Shaping a nanobody against a DUF1330 protein

The target is a DUF1330 domain-containing protein from Myxococcota: MAETTLVVTARPNPEAMDSVKAYLGGVQPLLVEAGGQIVKRLQVQDVMSGDAPYRMVLVMDFADDGALKAMLRSDAYQALVPHRDRGFASMDICLASGM

The starting design was a nanobody: QVQLVESGGGLVQAGGSLRLSCAASGSTFSVYTMGWYRQAPGKQREVVATSTERGRTTYADSVKGRFTISRDNDKNTVDLQMNNLKPEDTADYYCRADVEVFGMRLFDYWGQGTQVTVSS

Modelled complex:
Amino acid sequence: MAETTLVVTARPNPEAMDSVKAYLGGVQPLLVEAGGQIVKRLQVQDVMSGDAPYRMVLVMDFADDGALKAMLRSDAYQALVPHRDRGFASMDICLASGM
Amino acid sequence: QVQLVESGGGLVQAGGSLRLSCAASGSTFSVYTMGWYRQAPGKQREVVATSTERGRTTYADSVKGRFTISRDNDKNTVDLQMNNLKPEDTADYYCRADVEVFGMRLFDYWGQGTQVTVSS
């Protein structure tokens, strides 16, 4: 069913919770409008090997990666980028497909 | 990363009092909702009391009027004053620190627990 899968890994900055809230509050409707459906929201509990620089994982399916890519380039999303950059010590946004 | 260490558990007679303390590591203590939870043998873990980052408190009905949660953001501690203890308060008591934003739990940490035994 899914044409593409969005995989986001992130480390929120607890010292910038106002920015975390601004980003998450703004980006959720944009993801829905782009046709996203949540597969998993995960919190890292333990690191069993490696130095995993993230604590959160979001997996969402999209039928149309064109709408997702357009959303990520949109003025509405770009207005959230300062909040993203302040609110998260790291965030990697990846498009993936099944193996 | 937050580490939580509980202390103050022990054996106490019914009607007595006990004060639990939870010490948190980290400079961001003030952003968490802090809570005390308990688990009696063979039962599910249940919430006892919580204190949000803004200071709003909640209590389980079974402890209202007897237990008081308090937090000190300068010392990074959250305490549970337990008065008029009953045998049914016997449990392992756990400290929790969490943040939930728009239904997403961004941080969720648990302590190792401290045992409280209330003798009849």
């Amino acid at each position: 069913m899914a044409e593409t899968t969005l995989v986001v890994t992130a480390r929120p900055n607890p010292e910038a919770m106002d920015s975390v809230k601004a980003y998450l509050g703004g980006v959720q409707p944009l993801l829905v409008e782009a046709g996203g459906q949540i597969v998993k929201r995960l919190q890292v509990q333990d690191v069993m090997s490696g130095d995993a620089p993230y604590r959160m994982v979001l997996v969402m399916d999209f039928a149309d990666d064109g709408a997702l890519k357009a959303m990520l380039r949109s003025d509405a999303y770009q207005a959230l980028v300062p909040h993203r950059d302040r609110g998260f010590a790291s965030m990697d946004i990846c498009l993936a497909s099944g193996m | 990363q937050v580490q939580l260490v509980e202390s103050g558990g022990g054996l106490v007679q019914a009607g007595g009092s006990l004060r639990l303390s939870c010490a948190a590591s980290g400079s961001t203590f003030s952003v968490y909702t802090m809570g005390w939870y308990r688990q009696a043998p063979g039962k599910q873990r249940e919430v006892v009391a919580t204190s949000t980052e803004r200071g709003r408190t909640t209590y389980a009905d079974s402890v209202k009027g007897r237990f008081t949660i308090s937090r000190d953001n300068d010392k990074n501690t959250v305490d549970l004053q337990m008065n008029n203890l009953k045998p049914e308060d016997t449990a392992d008591y756990y400290c929790r620190a969490d943040v939930e934003v728009f239904g997403m739990r961004l941080f969720d940490y648990w302590g190792q627990g401290t045992q409280v035994t209330v003798s009849s």

Residues are numbered sequentially along each chain, not by an antibody scheme. The structures and binding effects here are plausible, but all are computed rather than measured.

The nanobody began with CDR1 against a target loop: S27 hydrogen-bonded to the target's E15, T28 rested against its P14 and E15, and V31 reached its M17. In CDR3, V101 and F102 lay along a target helix at K21, L24 and G25. The binder's M104 and L106 bridged from that helix to R41 and M56 in the target's strands, while F107 met the target's P12 and P14. Each variant was compared with the parent, the best design up to that point.

1. The binder bearing T28Y and F107W was predicted to engage the target less tightly than the parent. Both edits enlarged side chains beside the target's P14, one from CDR1 and one from CDR3. Crowding is possible, but the variant had no reliable pose, and neither edit can be blamed alone.

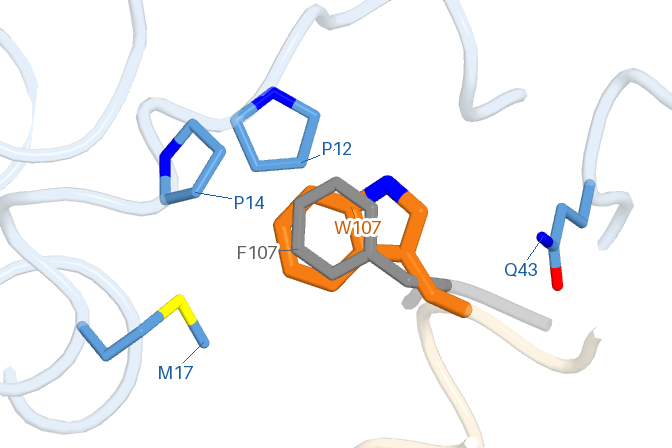
F107W near target P12, P14, M17 and Q43, with the old side chain gray, the new one orange and target residues blue. Only one of the repeated predictions is pictured each time, with dashes for its possible hydrogen bonds; a bond that most other predictions lack is treated as absent in the text.

2. With T28F and F102P, modelled binding was looser, and the binder could not be placed with confidence. A ring replaced the small threonine beside target P14 and E15. Proline removed the aromatic contact with target L24 and G25 and would also constrain the CDR3 backbone. Either could have mattered.

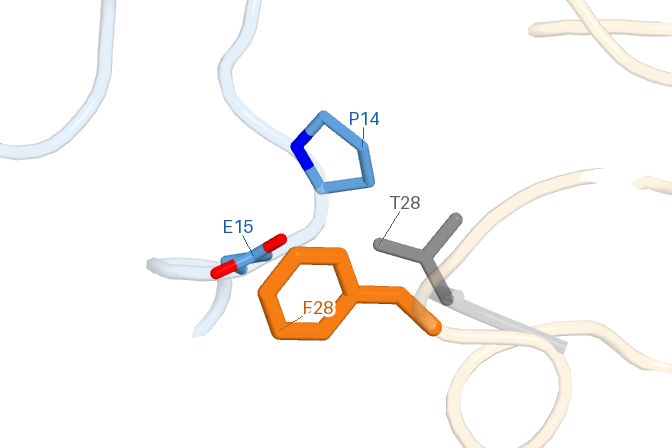
T28F beside target P14 and E15, with the variant laid onto the parent's pose.

3. Next came T28W and F102S, and predicted binding worsened. Serine offers little to cover target L24, and tryptophan is bulky for the spot by target P14. No dependable pose emerged. Each aromatic at binder position 28 had come with a second edit, so the case against them remained circumstantial.

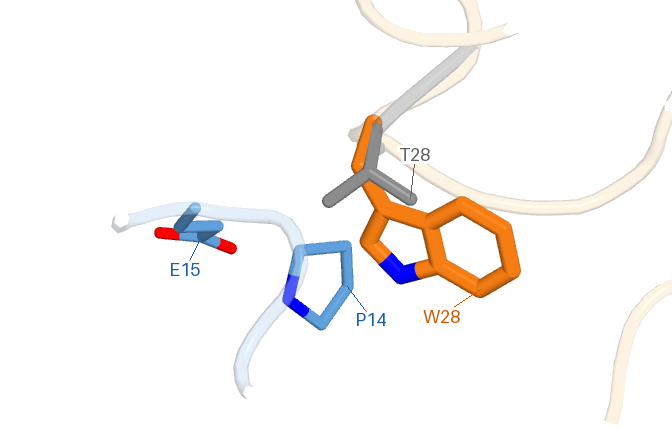
T28W beside target P14 and E15, with the variant overlaid on the parent's pose.

4. The variant carrying F107L alone was expected to hold the target less tightly than the parent, and its placement was uncertain. The phenylalanine had lain against target P12 and P14. Prolines stack well with aromatic rings, so leucine may have been a poor substitute in this arrangement of CDR3.

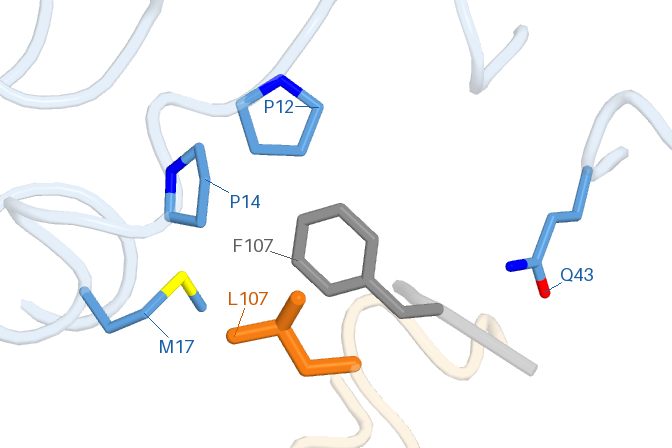
F107L among target P12, P14, M17 and Q43.

5. With F107V and D108G, modelled binding was about the same as the parent's. The pose shifted: V107 met target M56 instead of the prolines, and G108 made a backbone hydrogen bond to target Q43, which the aspartate had only grazed. The binder gained contacts with target M17, D18 and K21, but F102 left the helix. Gains and losses seem to have cancelled, and the parent stayed.

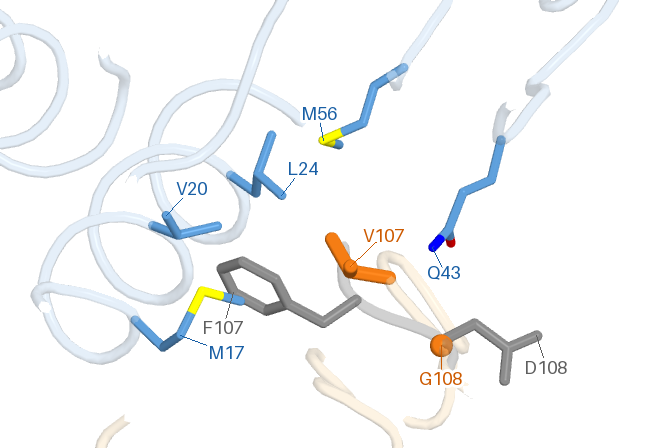
F107V and D108G near target M17, V20, L24, Q43 and M56, with the old binder laid onto the new pose.

6. F102Y and L106I were tried together, and predicted binding improved. Y102 kept the ring's contacts with target L24 and G25 and added a hydrogen bond to the backbone of target K21. I106 stayed against target M56 but traded L24 for M17. Either edit could have supplied the gain, and both were carried forward.

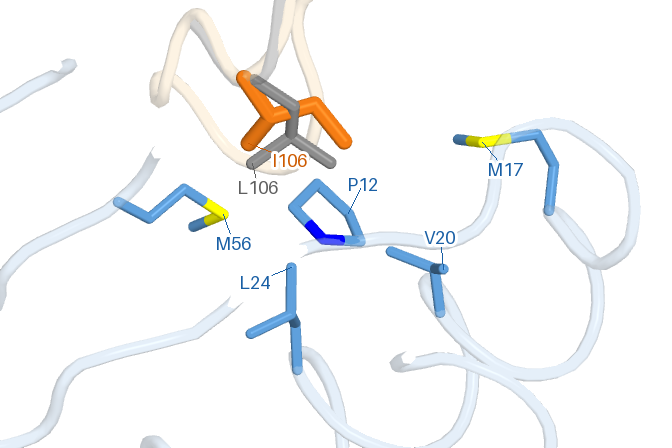
L106I among target P12, M17, V20, L24 and M56.

7. The binder bearing I106H was predicted to engage the target far less tightly than the parent, with no trustworthy pose. Isoleucine had sat against the target's M17 and M56. A polar imidazole probably suits that greasy surface poorly, since burying it costs hydrogen bonds to water.

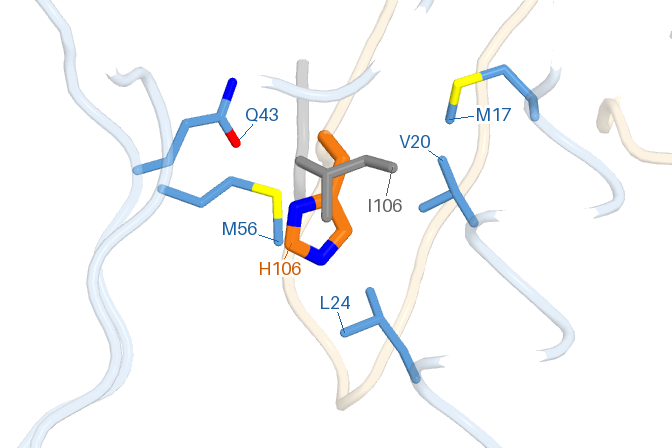
I106H near target M17, V20, L24, Q43 and M56.

8. With R105S, I106W and F107L, modelled binding was far tighter, and this became the parent. The pose shifted. W106 spread across target L24, Q28, R41 and L58, while L107 took over target M17 and M56 and also touched P12 and Q43. S105 made a backbone hydrogen bond to target R41, though Y102 lost its bond to target K21. F107L had hurt on its own, so its value apparently depended on its neighbours. The gain belongs to the edits as a set.

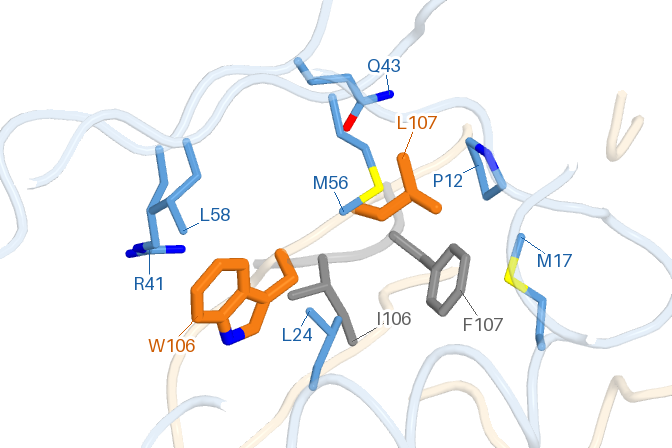
I106W and F107L among target P12, M17, L24, R41, Q43, M56 and L58, with the old binder laid onto the new pose.

9. Then came S105F and W106R, and predicted binding worsened sharply, leaving no credible pose. Arginine put a positive charge where tryptophan had covered the target's leucines and its positively charged R41. That mismatch is a likely cause, although the added bulk at binder position 105 may have contributed.

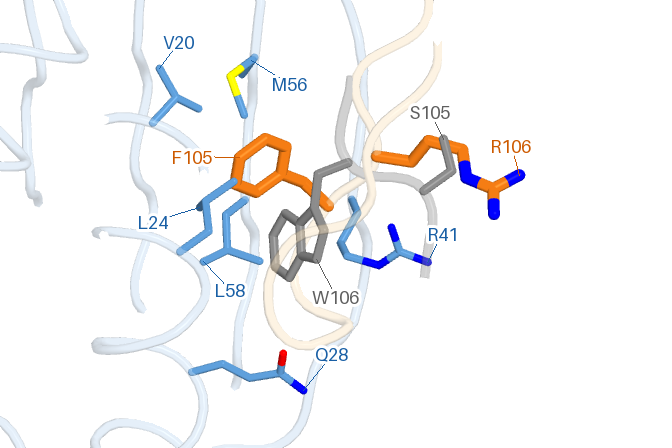
W106R and S105F near target V20, L24, Q28, R41, M56 and L58, with the variant laid onto the parent's pose.

10. The Y109M variant was expected to bind far less tightly than the parent. The tyrosine, late in CDR3, had touched target M17, whereas methionine made no lasting contact. The pose shifted, and binder V31 and E100 lost their backbone hydrogen bonds to target K21. New bonds from the binder's N-terminus to target E15 did not compensate. The ring may have helped brace the whole arrangement.

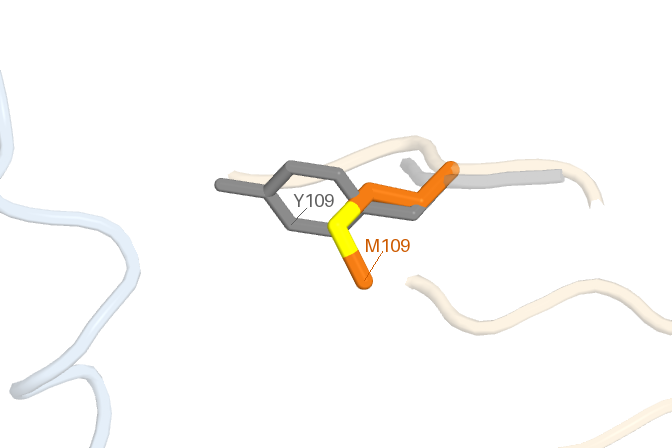
Y109M, with the old binder laid onto the new pose and no target residue close enough to be drawn.

11. With V31G in CDR1, modelled binding was looser. Valine had nestled against target M17 and D18, with its backbone bonded to target K21, but glycine only brushed the helix. Binder E53 also lost its salt bridge to target K21. The valine side chain probably helped hold this region in place.

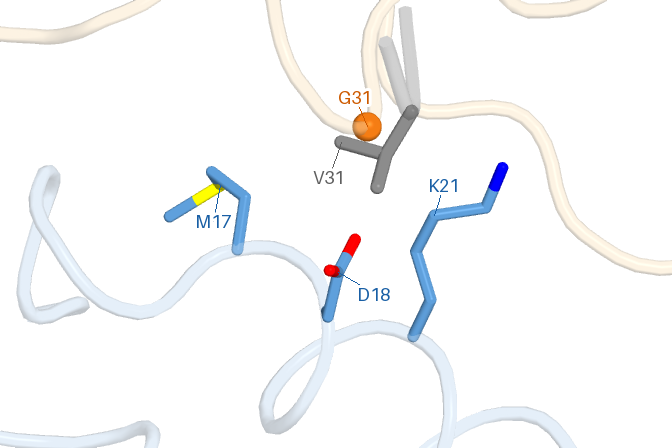
V31G beside target M17, D18 and K21.

12. D108V in CDR3 improved predicted binding and was kept. The backbone hydrogen bond to target Q43 persisted, and the only new contact was between binder S27 and target E15, so the contacts explain little. Shedding a charge at the interface, or valine's preference for an extended backbone, may have helped.

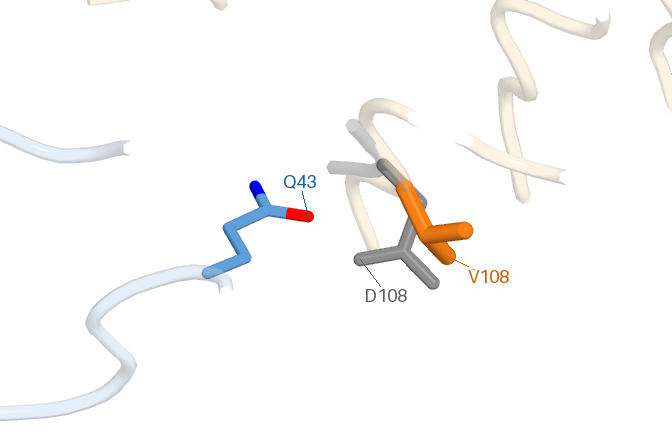
D108V beside target Q43.

13. The binder bearing S27T was predicted to engage the target more tightly, and it became the parent. Serine had bonded to the backbone of target E15. Threonine instead lay against target P14 and bonded to its backbone, while binder T28 gained hydrogen bonds to the backbone of both residues. The extra methyl group seems to have seated CDR1 better on the loop.

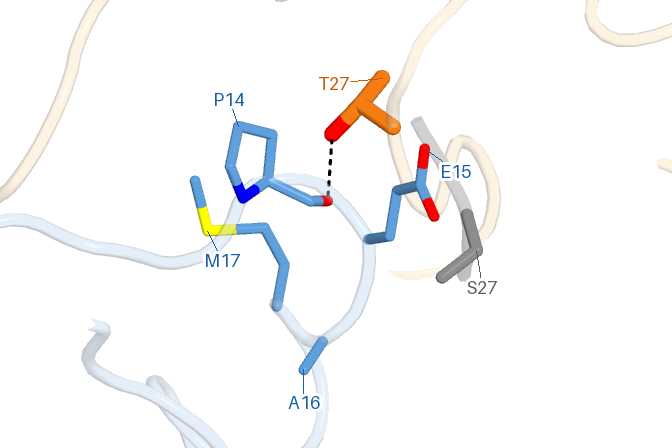
S27T beside target P14, E15, A16 and M17.

14. With M34I, S105R and L107F, modelled binding was looser. Binder position 34 stayed off the target, and R105 kept the backbone bond to target R41. F107 reached further, to target V20 and F88, but binder T28 lost its bonds to the target loop. Extra CDR3 contact may have come at CDR1's expense, though no edit was isolated.

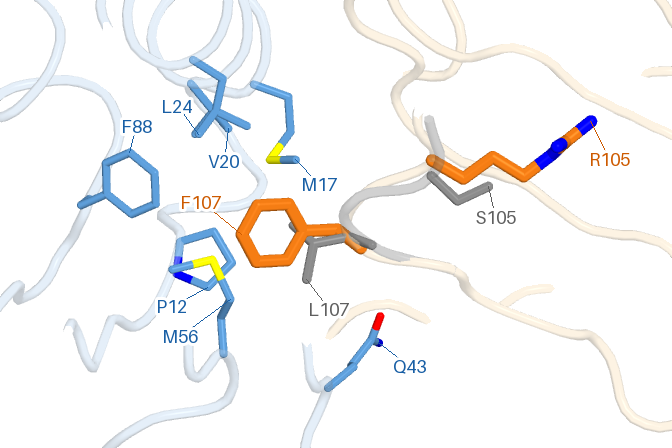
L107F and S105R near target P12, M17, V20, L24, Q43, M56 and F88.

15. T28E was tried alone, and predicted binding worsened. Glutamate brought a negative charge close to target D18. The hydrogen bonds from binder position 28 to target P14 and E15 disappeared, as did T27's hold on P14. Repulsion probably helped loosen CDR1 from this acidic patch.

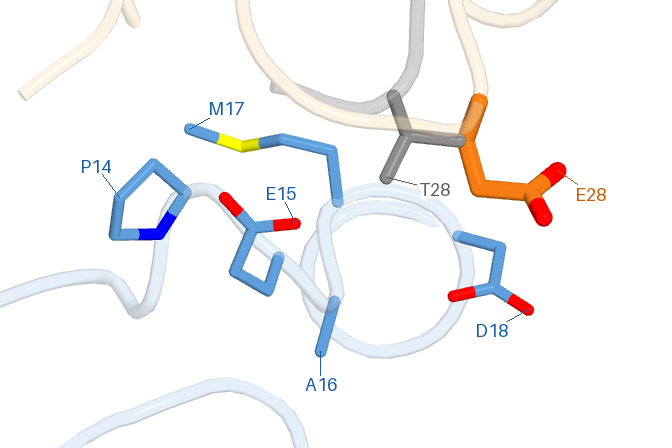
T28E near target P14, E15, A16, M17 and D18.

16. The variant carrying V31Y, Y102G and W106L was expected to bind far less tightly than the parent. Y31 kept most of valine's contacts, but G102 gave up target G25 and Q28, and L106 no longer reached target M56 or L58. Binder T28 and S105 lost hydrogen bonds too. Removing large CDR3 rings plausibly cost the most, but the edits cannot be separated.

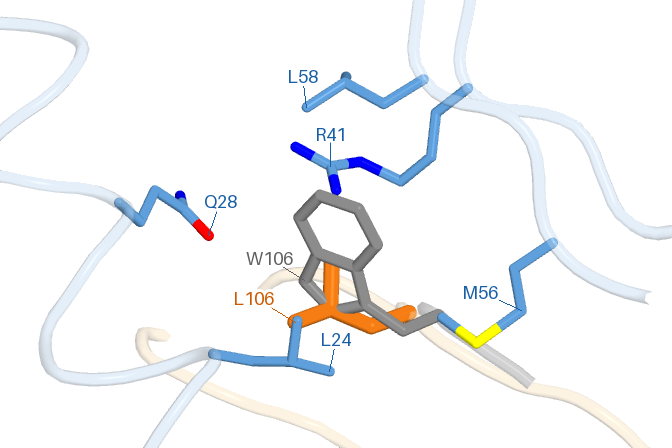
W106L near target L24, Q28, R41, M56 and L58.

The best design overall was variant 13, which carried S27T, F102Y, R105S, L106W, F107L and D108V relative to the start. It had a confidently modelled interface and was predicted to bind far better than the starting design.

Final sequence: QVQLVESGGGLVQAGGSLRLSCAASGTTFSVYTMGWYRQAPGKQREVVATSTERGRTTYADSVKGRFTISRDNDKNTVDLQMNNLKPEDTADYYCRADVEVYGMSWLVYWGQGTQVTVSS

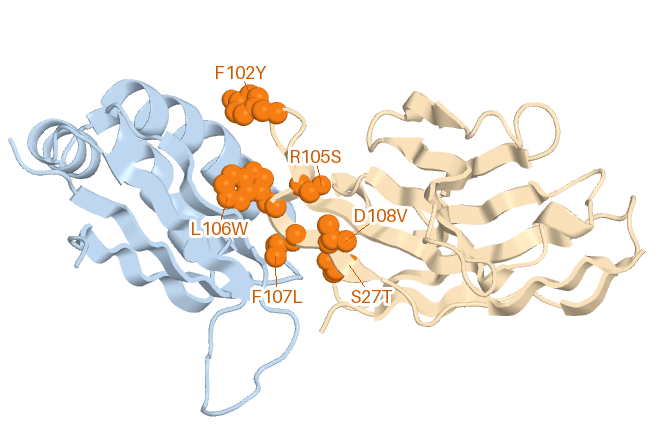
The final complex, with the target pale blue, the binder pale orange and side chains that differ from the start as orange spheres.

For this target, the predictions favor hydrophobic CDR3 side chains between its helix and strands. Tryptophan at binder position 106 covered target L24, R41, M56 and L58, with L107 beside it against target P12, M17 and M56. Tyrosine suited binder position 102, by target G25 and Q28, and position 109, by target M17. Binder S105 and V108 anchored CDR3 to target R41 and Q43 through backbone hydrogen bonds.

In CDR1, the predictions favor compact side chains: threonines at 27 and 28 to bond with the backbone of target P14 and E15, and valine at 31 against the helix. Target K21 was a hub, bonded by the backbones of binder V31 and E100 and paired with binder E53.

They argue against histidine at binder position 106, an acid at 28, glycine at 31 and methionine at 109. Arginine or leucine at 106, aromatics at 28 and small residues at 102 also fared badly, though only alongside other edits. Position 107 is best chosen together with its neighbours.